Design notes: a helical minibinder against the chi subunit of DNA polymerase III

The surface covered here is a mostly nonpolar patch of the target, built from two tryptophans, several leucines, valines and prolines, and a stretch of loop, with a lysine and a few acidic residues among them. The target is DNA polymerase III subunit chi from an unclassified Ferrovum, a component of the bacterial replication machinery. The binder is a 72-residue helical minibinder. Every structure and outcome below is computed, not measured, and may not reflect real binding.

Target sequence: MTRIDFYTHIQDQNLLAQKLIEKAWQQKKTIWVRAANQAQAEAIDLGLWQLHLTSVIPHCLSDDPLAKEVPIVIDAKGLAPWHYDCLVNLHPEQFDYFARFERLLEIVSTDEQDKQFARLRFQHYRNRGFEIYTHNMSRK

Starting binder sequence: QREIIKEMIKKFRKILEKYKQRLEENKNDPEARKEIFKEYRSELLKFVVEIMKQGGNEEAQKILVSLGKLIQ

Structure prediction before any mutation:
Amino acid sequence: MTRIDFYTHIQDQNLLAQKLIEKAWQQKKTIWVRAANQAQAEAIDLGLWQLHLTSVIPHCLSDDPLAKEVPIVIDAKGLAPWHYDCLVNLHPEQFDYFARFERLLEIVSTDEQDKQFARLRFQHYRNRGFEIYTHNMSRK
Amino acid sequence: QREIIKEMIKKFRKILEKYKQRLEENKNDPEARKEIFKEYRSELLKFVVEIMKQGGNEEAQKILVSLGKLIQ
């Protein structure tokens, strides 16, 4: 049964994604990141190498030759995932493979269009009876 | 198993020293540092994959924490 956590009012989606990935990695979880586009995927990939000088988080893009060999994969190509512990979602469109995961982490920015798409995804999950938790980050 | 991991860390330390030296030599050149980092992360990823093949994700996590401390 997938647990769903929405993090809302996020100013820097990529930074929060990196921090959530690090937390899940420290808990010994595999992570699949669903990025909105290639530029975002590349930014998150680079940021994870630079997040902490003393932290080595094994990750790569989904099209890397070693992608099947690492526990953390960042995808912008729409590939079917091969890790199912944690899903970090930054893509606006509705999708169905989230139900295969133990946990879905939804990151919603302050952008009005992003919030509108997120409400549609939220309604989709709620209508299917998934357990949803909301964390409003506007209160810093 | 501990002996294999010790030899792997010893091998990687040489790679890390080369990377640190190149970064220092280019401390005022952001584009050069970006390319050096790209090369380093490719080498690091190959090394991490090899460690995970030896001991799996749990053992790899312990080794990677130890490597992080060496990088300091």
């Amino acid at each position: 049964m997938t647990r769903i956590d929405f993090y809302t009012h996020i100013q820097d989606q990529n930074l929060l994604a990196q921090k959530l990935i690090e937390k899940a990695w420290q808990q010994k979880k595999t992570i699949w990141v669903r990025a909105a586009n290639q530029a975002q995927a590349e930014a998150i990939d680079l940021g994870l190498w630079q997040l902490h000088l003393t932290s080595v988080i094994p990750h790569c893009l989904s099209d890397d030759p070693l992608a099947k060999e690492v526990p953390i994969v960042i995808d912008a190509k729409g590939l079917a995932p091969w890790h199912y512990d944690c899903l970090v979602n930054l893509h606006p469109e509705q999708f169905d493979y989230f139900a295969r995961f133990e946990r879905l982490l939804e990151i919603v920015s302050t952008d009005e269009q992003d919030k509108q798409f997120a409400r549609l995804r939220f309604q989709h999950y709620r209508n299917r009876g998934f357990e949803i938790y909301t964390h409003n980050m506007s209160r810093k | 198993q501990r002996e294999i991991i010790k030899e792997m860390i010893k091998k990687f330390r040489k790679i890390l020293e080369k990377y640190k030296q190149r970064l220092e030599e280019n401390k005022n050149d952001p584009e050069a540092r970006k390319e050096i980092f790209k090369e380093y992360r490719s080498e690091l990823l190959k090394f991490v994959v090899e460690i995970m093949k030896q001991g799996g994700n749990e053992e790899a996590q312990k080794i990677l924490v130890s490597l992080g401390k060496l990088i300091q």

In the starting design, helix 2 of the binder supplies most of the contacts. F37, R41 and L44 lie against the target's W49, and R41 also forms a salt bridge with D45. Further along, L45 reaches C60 and L66, V48 meets P58, V49 sits by L66 and E69, and M52 covers V70 and P71. Helix 3 adds Q61, at W25 and K28, and L64, in contact with W25, V56 and P58. Q72, near the binder's end, rests on T54. This is the first incumbent.

The first design carries two replacements, L45->Y and Q61->K. In the incumbent, L45 fills a nonpolar spot beside the target's C60 and L66, while the side chain of Q61 hydrogen-bonds to the backbone of W25 and lies on K28. The L45->Y, Q61->K variant's predicted binding to the target falls short of the incumbent's, which stays in place. Neither new side chain is placed with confidence, so no new contacts can be read. Tyrosine is bulkier and more polar than leucine and may suit the C60 and L66 site poorly, but the two replacements are not separated.

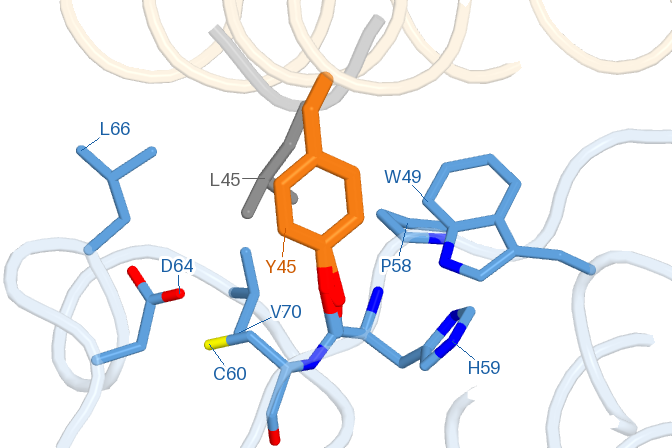
Close-up of L45->Y near the target's C60, L66 and W49, with the old side chain in gray, the new one in orange and the target's residues in blue. Each close-up shows one of several predicted models, with close polar atoms joined by dashes; the text goes by what most predictions agree on, which may be fewer bonds.

The next design replaces M52->L and Q61->R. M52 touches the target's V70 and P71; Q61 has the W25 and K28 contacts already described. This variant should bind the target far more tightly than the incumbent, according to the prediction, and both replacements are carried forward. L52 now lies against P58 and V70. R61 keeps the side-chain hydrogen bond to the backbone of W25 and the contact with K28, and adds packing on W25 itself. Arginine's greater size probably lets it cover more of this site, though the share owed to each replacement is unknown.

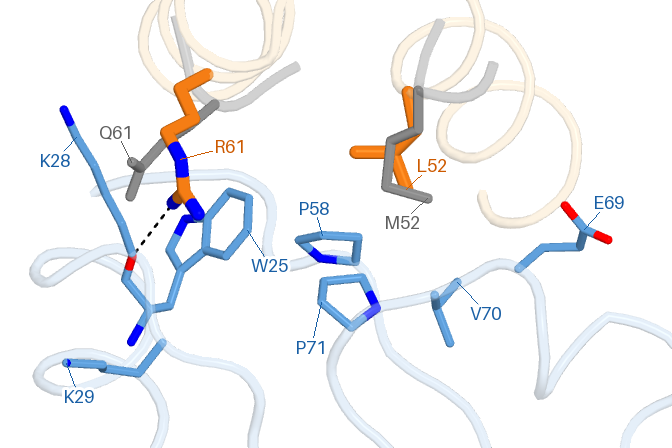
Close-up of Q61->R and M52->L, with the target's W25, K28, P58 and V70 among the residues drawn.

Now K46->E and L67->M are made together. Both old residues sit at the margin of the interface: K46 only grazes the target's L66, and L67 only grazes V56. Together, K46->E and L67->M are predicted to weaken binding, and the incumbent stands. E46 still just grazes L66, and M67 has no lasting contact. Elsewhere, the binder's F12 and L16 gain contact with T54 and the Y40 side chain hydrogen-bonds to the backbone of L53, while L52 loses P58. The contacts do not clearly explain the decline.

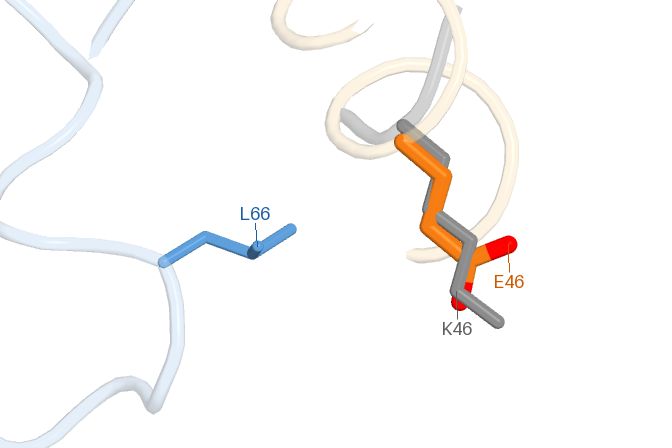
Close-up of K46->E beside the target's L66.

The following design combines V49->K with E58->D. V49 is a nonpolar residue against the target's L66 and E69; E58, on helix 3, forms a salt bridge with K28. In the V49->K, E58->D variant, recognition of the target is predicted to be much poorer, and neither replacement is kept. The model gives no trustworthy placement for K49 or D58. Lysine could in principle pair with E69, but putting a charge where valine met L66 may cost more than it returns. The shorter acid at position 58 may also contribute.

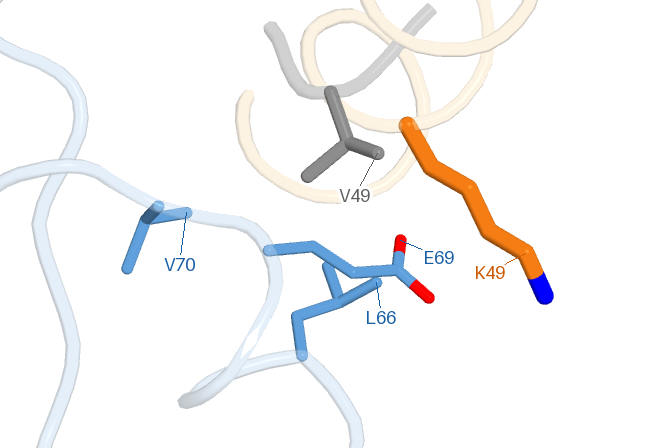
Close-up of V49->K near the target's L66, E69 and V70.

Four replacements come next: K53->E, R61->Q, V65->H and I71->L. R61 is the main contact among them, bonded to the backbone of W25 and lying over W25 and K28. K53 makes slight contact with the target's E69, V65 with T54 and S55, and I71 with V56. The four-replacement variant's computed binding to the target is far below the incumbent's, so R61 and its companions remain. No new side chain has a reliable position. E53 would bring a second negative charge toward E69, a plausible source of repulsion, but the set cannot be divided into separate effects.

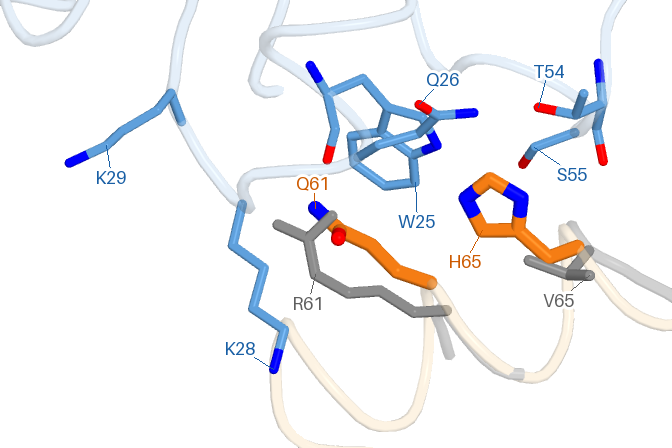
Close-up of R61->Q and V65->H, laid onto the earlier design's pose, with the target's W25, K28, T54 and S55 among the residues drawn.

A different pair at two of those positions is K53->T and R61->E. The residues being replaced are again K53, at the edge near the target's E69, and R61, which holds W25 and K28. This variant should bind the target much less tightly than the incumbent, the model predicts, and is set aside. T53 still grazes E69. E61 forms a salt bridge with K28 but loses both contacts with W25, and the binder's E58 no longer pairs with K28. Matching the lysine's charge therefore does not appear to make up for losing W25, although the change at position 53 also plays an unknown part.

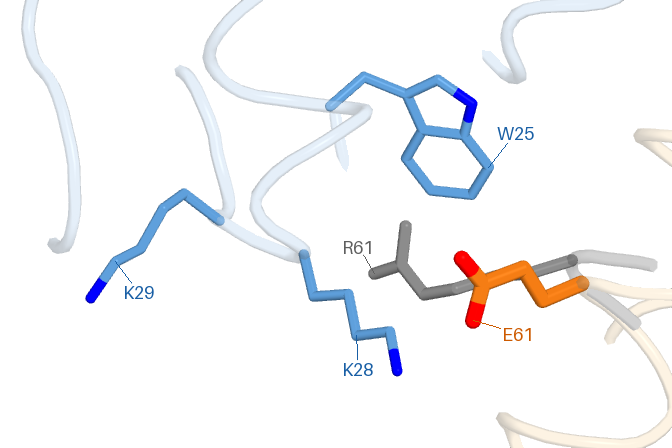
Close-up of R61->E beside the target's W25, K28 and K29.

The next design changes four residues in the nonpolar face: L45->A, V48->Q, L64->F and L67->K. L45 touches the target's W49, C60 and L66; V48 touches P58; L64 packs on W25, V56 and P58 and shares a backbone-to-backbone hydrogen bond with V56; L67 lies lightly near V56. The combination is expected to weaken binding severely, and the incumbent is unchanged. None of the four new side chains is modelled confidently. Alanine is smaller than leucine, and glutamine and lysine are polar, so a loss of nonpolar contact is likely, but the blame cannot be assigned to any one position.

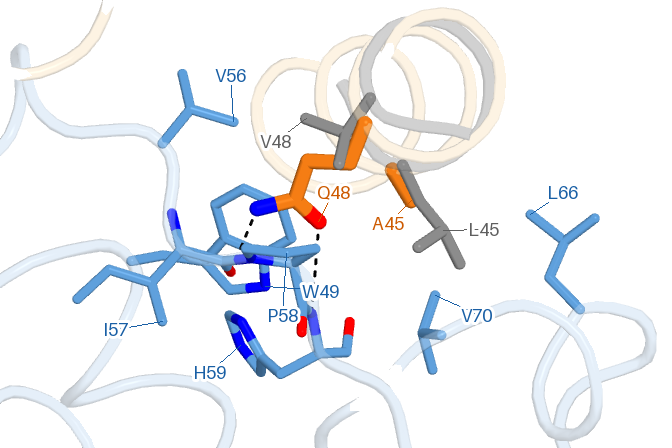
Close-up of V48->Q and L45->A, with the target's W49, P58 and L66 among the residues drawn.

Another four-residue design has F12->M, Y40->H, L45->Q and K46->R. L45 is again the substantial contact, with the target's W49, C60 and L66. F12 and K46 only skim V56 and L66, and Y40 has no lasting contact. In this variant, recognition of the target is predicted to be far poorer, and all four replacements are dropped. Their new positions are too uncertain to interpret. A polar glutamine is an unlikely match for the nonpolar site of L45, but the other three replacements may also matter.

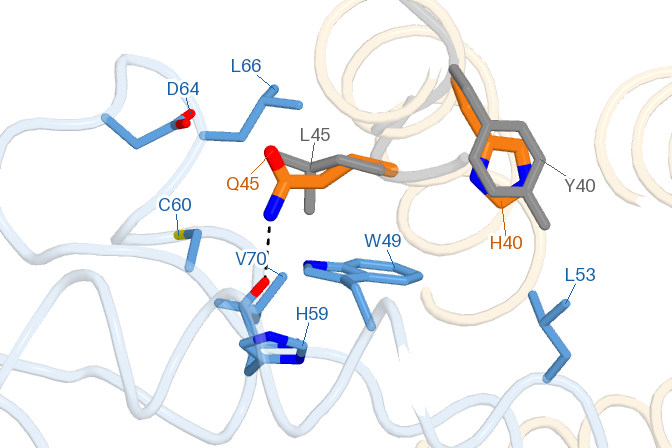
Close-up of L45->Q and Y40->H, with the target's W49, C60 and L66 among the residues drawn.

K53->R and L64->F form the next pair. K53 has only slight contact with the target's E69, while L64 covers W25, V56 and P58 and bonds to V56 through its backbone. The K53->R, L64->F variant's predicted binding to the target is better than the incumbent's, and both replacements are kept. R53 forms a salt bridge with E69. F64 holds the three old packing contacts and the V56 backbone bond, and its backbone also bonds to S55. Nearby, N57 reaches W25 and the backbone of V65 bonds to S55, though L52 loses P58. The larger aromatic side chain probably suits the W25 site, and R53 supplies a matching charge; their contributions are not separated.

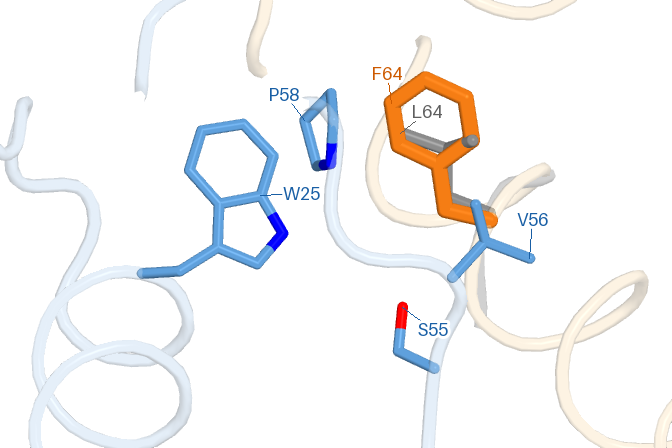
Close-up of L64->F against the target's W25, S55, V56 and P58.

The next design tries K46->L and F64->V. K46 is still a marginal neighbor of the target's L66; F64 now has the contacts with W25, V56, P58 and S55 just described. This variant should bind the target less tightly than the incumbent, by prediction, and F64 stays. L46 gains little at L66. V64 keeps W25 and V56 but loses P58 and both backbone bonds. The binder's F12 picks up T54 and V56 and Y40 bonds to the backbone of L53, while N57, V65 and Q72 each lose a contact. Valine is probably too small to fill the space of phenylalanine, with K46->L a possible second cause.

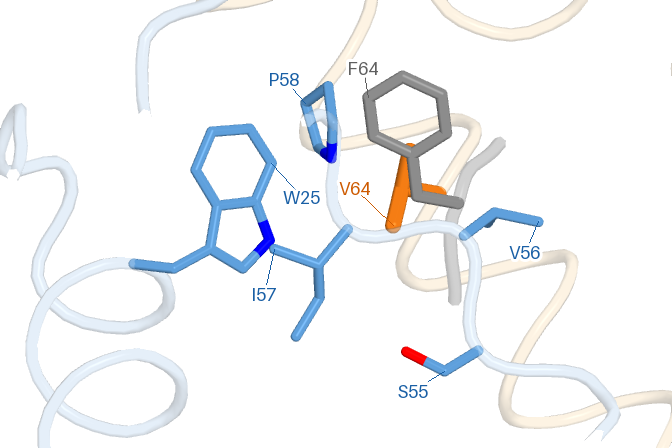
Close-up of F64->V near the target's W25, V56 and P58.

Position 64 changes again with N57->V and F64->Y. N57 lies against the target's W25, and F64 packs on W25, V56 and P58. The N57->V, F64->Y pair is predicted to weaken binding greatly, so neither is adopted. V57 still touches W25, but Y64 leaves all three of its predecessor's packing partners. It hydrogen-bonds to E22 and H52 and lies against H52, S55 and I57 instead. The added hydroxyl group may favor these polar partners at the expense of the nonpolar site, which new contacts from F12, L52 and I63 do not appear to offset.

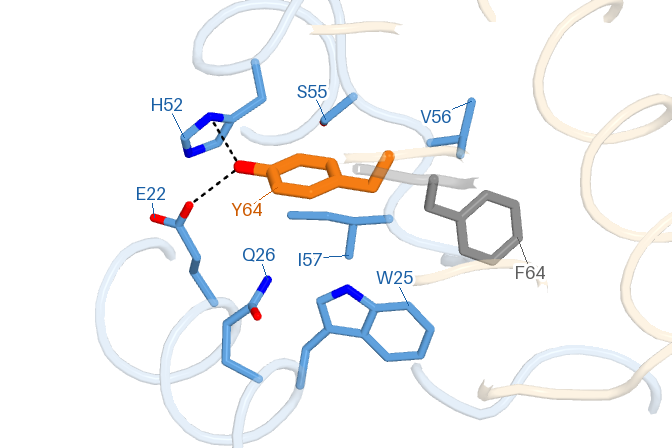
Close-up of F64->Y, with the target's E22, W25, H52 and V56 among the residues drawn.

L45->Y returns, this time with L52->V. L45 contacts the target's W49, C60 and L66, and L52 contacts V70. In the L45->Y, L52->V variant, the model expects recognition of the target to be much poorer, and both leucines remain. Neither replacement has a dependable placement. Valine offers less nonpolar surface than leucine toward V70, and tyrosine may again be a poor match at position 45, but this pair cannot distinguish the two effects.

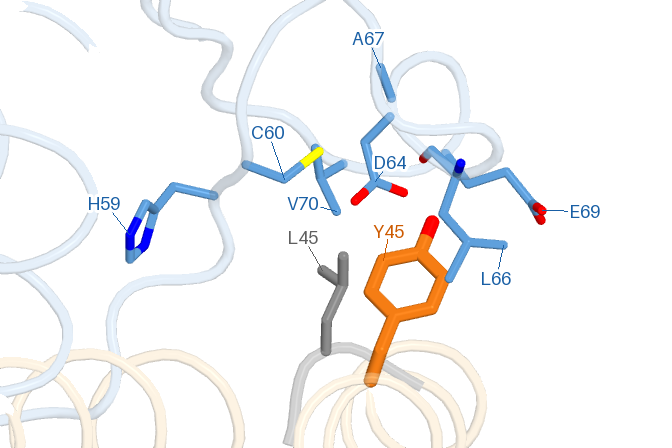
Close-up of L45->Y, laid onto the earlier design's pose, with the target's C60, D64 and L66 among the residues drawn.

A single replacement follows: V48->I. V48 is a small nonpolar contact on the target's P58. The V48->I variant's modelled binding to the target exceeds the incumbent's, and I48 is carried forward. It touches W49 and V56 as well as P58. Because nothing else changes, the predicted gain belongs to this replacement, and isoleucine's extra bulk is the likely reason. The neighbors also adjust: F12 reaches V56, Y19 reaches W49, and F37 exchanges Q50 for D45, while R41 and N57 each give up a tryptophan.

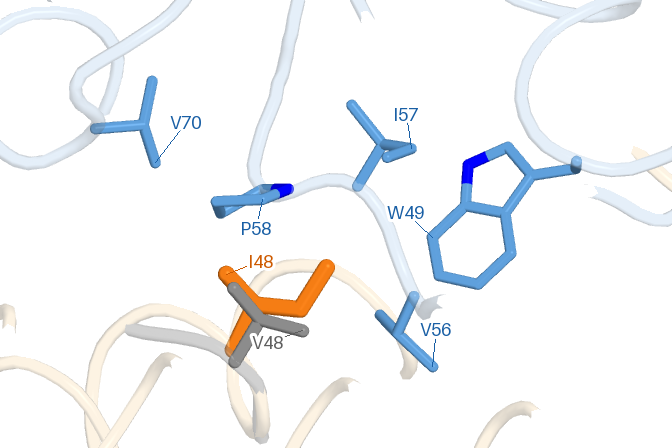
Close-up of V48->I against the target's W49, V56 and P58.

The next pair is K46->E and G68->A. K46 skims the target's L66, and G68 lies close to T54, S55 and V56 with little contact. This variant should bind the target less tightly than the incumbent, according to the model, and is not kept. E46 remains marginal. A68 does pack on T54 and S55, R41 gains a salt bridge with D64, and N57 regains W25; F37 and L45 each lose an aspartate contact. On contacts alone the weaker prediction is not explained.

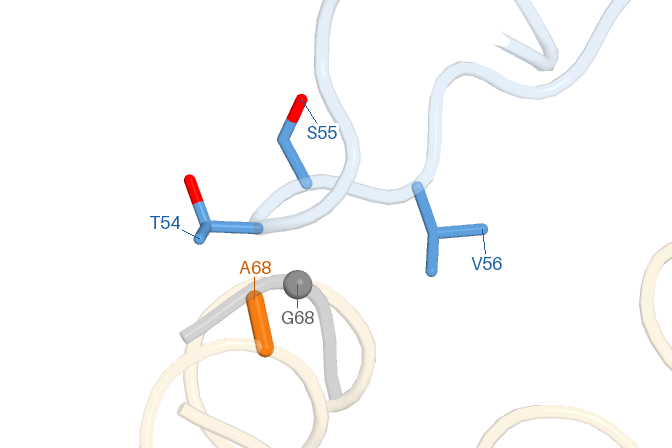
Close-up of G68->A beside the target's T54, S55 and V56.

Four replacements are then made at once: F37->E, S42->R, N57->D and L67->M. F37 packs on the target's D45, L46 and W49; S42 and N57 have no lasting contact, and L67 only grazes V56. Together they are predicted to improve binding, and all four join the incumbent. E37 touches nothing steadily, but R41 now covers L46 and W49. R42 forms a salt bridge with D64, D57 comes near K28, and M67 packs on V56. The opposite charges of R42 and D64 offer a plausible reason, though no single replacement can be credited.

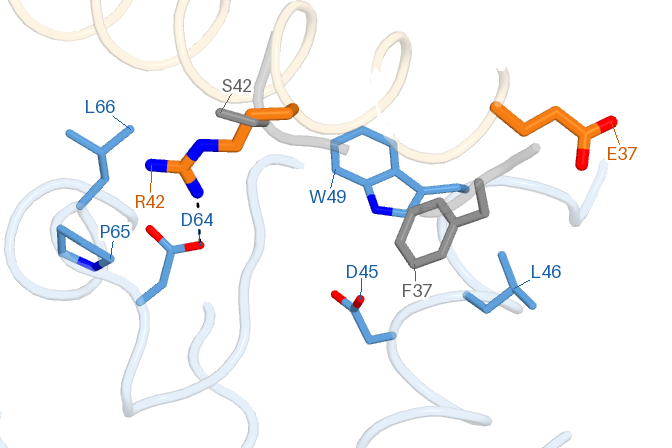
Close-up of F37->E and S42->R, with the target's L46, W49 and D64 among the residues drawn.

The last design is the single replacement I71->M. I71 makes only light contact with the target's V56. In the I71->M variant, recognition of the target is predicted to be intact, about equal to the incumbent's, and I71 is retained. M71 makes the same light contact. Exchanging one nonpolar side chain for another at this margin appears to matter little.

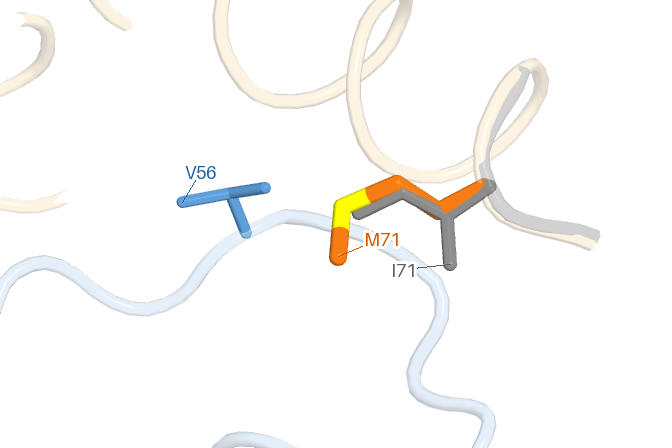
Close-up of I71->M beside the target's V56.

The overall best is therefore the incumbent with E37, R42, I48, L52, R53, D57, R61, F64 and M67, predicted to bind far better than the starting design.

Final binder sequence: QREIIKEMIKKFRKILEKYKQRLEENKNDPEARKEIEKEYRRELLKFIVEILRQGGDEEARKIFVSMGKLIQ

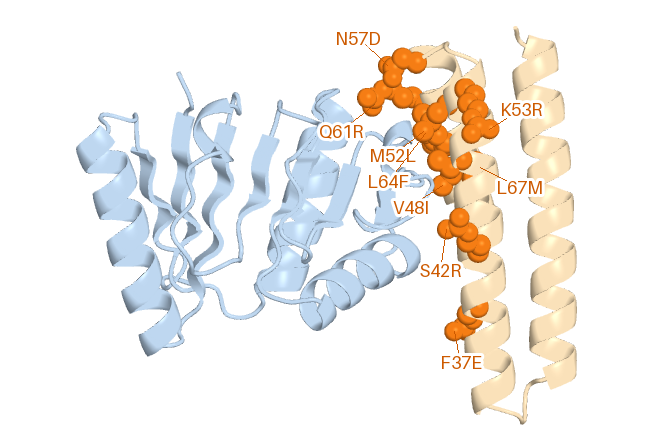
The whole final complex, with the target in pale blue, the binder in pale orange and the side chains that differ from the start shown as orange spheres.

What the predictions favor is a binder with a nonpolar core and charges placed at its rim. On helix 2, L44 and I48 meet the target's W49, with I48 also covering V56 and P58; the gain from isoleucine at position 48 is the clearest lesson, since it was tested alone. L45 faces C60 and L66, and every design that replaces it, with tyrosine, alanine or glutamine, is predicted to do worse, always in company. V49 and L52 complete this side near L66 and V70, where nonpolar side chains look preferable to lysine at 49 and leucine looks preferable to valine at 52, again from combined changes.

On helix 3, position 64 favors phenylalanine: leucine, valine and tyrosine all appear in weaker designs, though never as isolated replacements for it. Position 61 favors arginine, which holds both W25 and K28; glutamine, lysine and glutamate fare worse in their combinations. At the rim, R53 suits E69 and R42 suits D64. Changes to K46 bring no gain in any combination tried, while position 71 tolerates methionine. The designs to avoid are those that put polar or undersized side chains into the nonpolar core, or that trade contact with W25 for a salt bridge to K28 alone.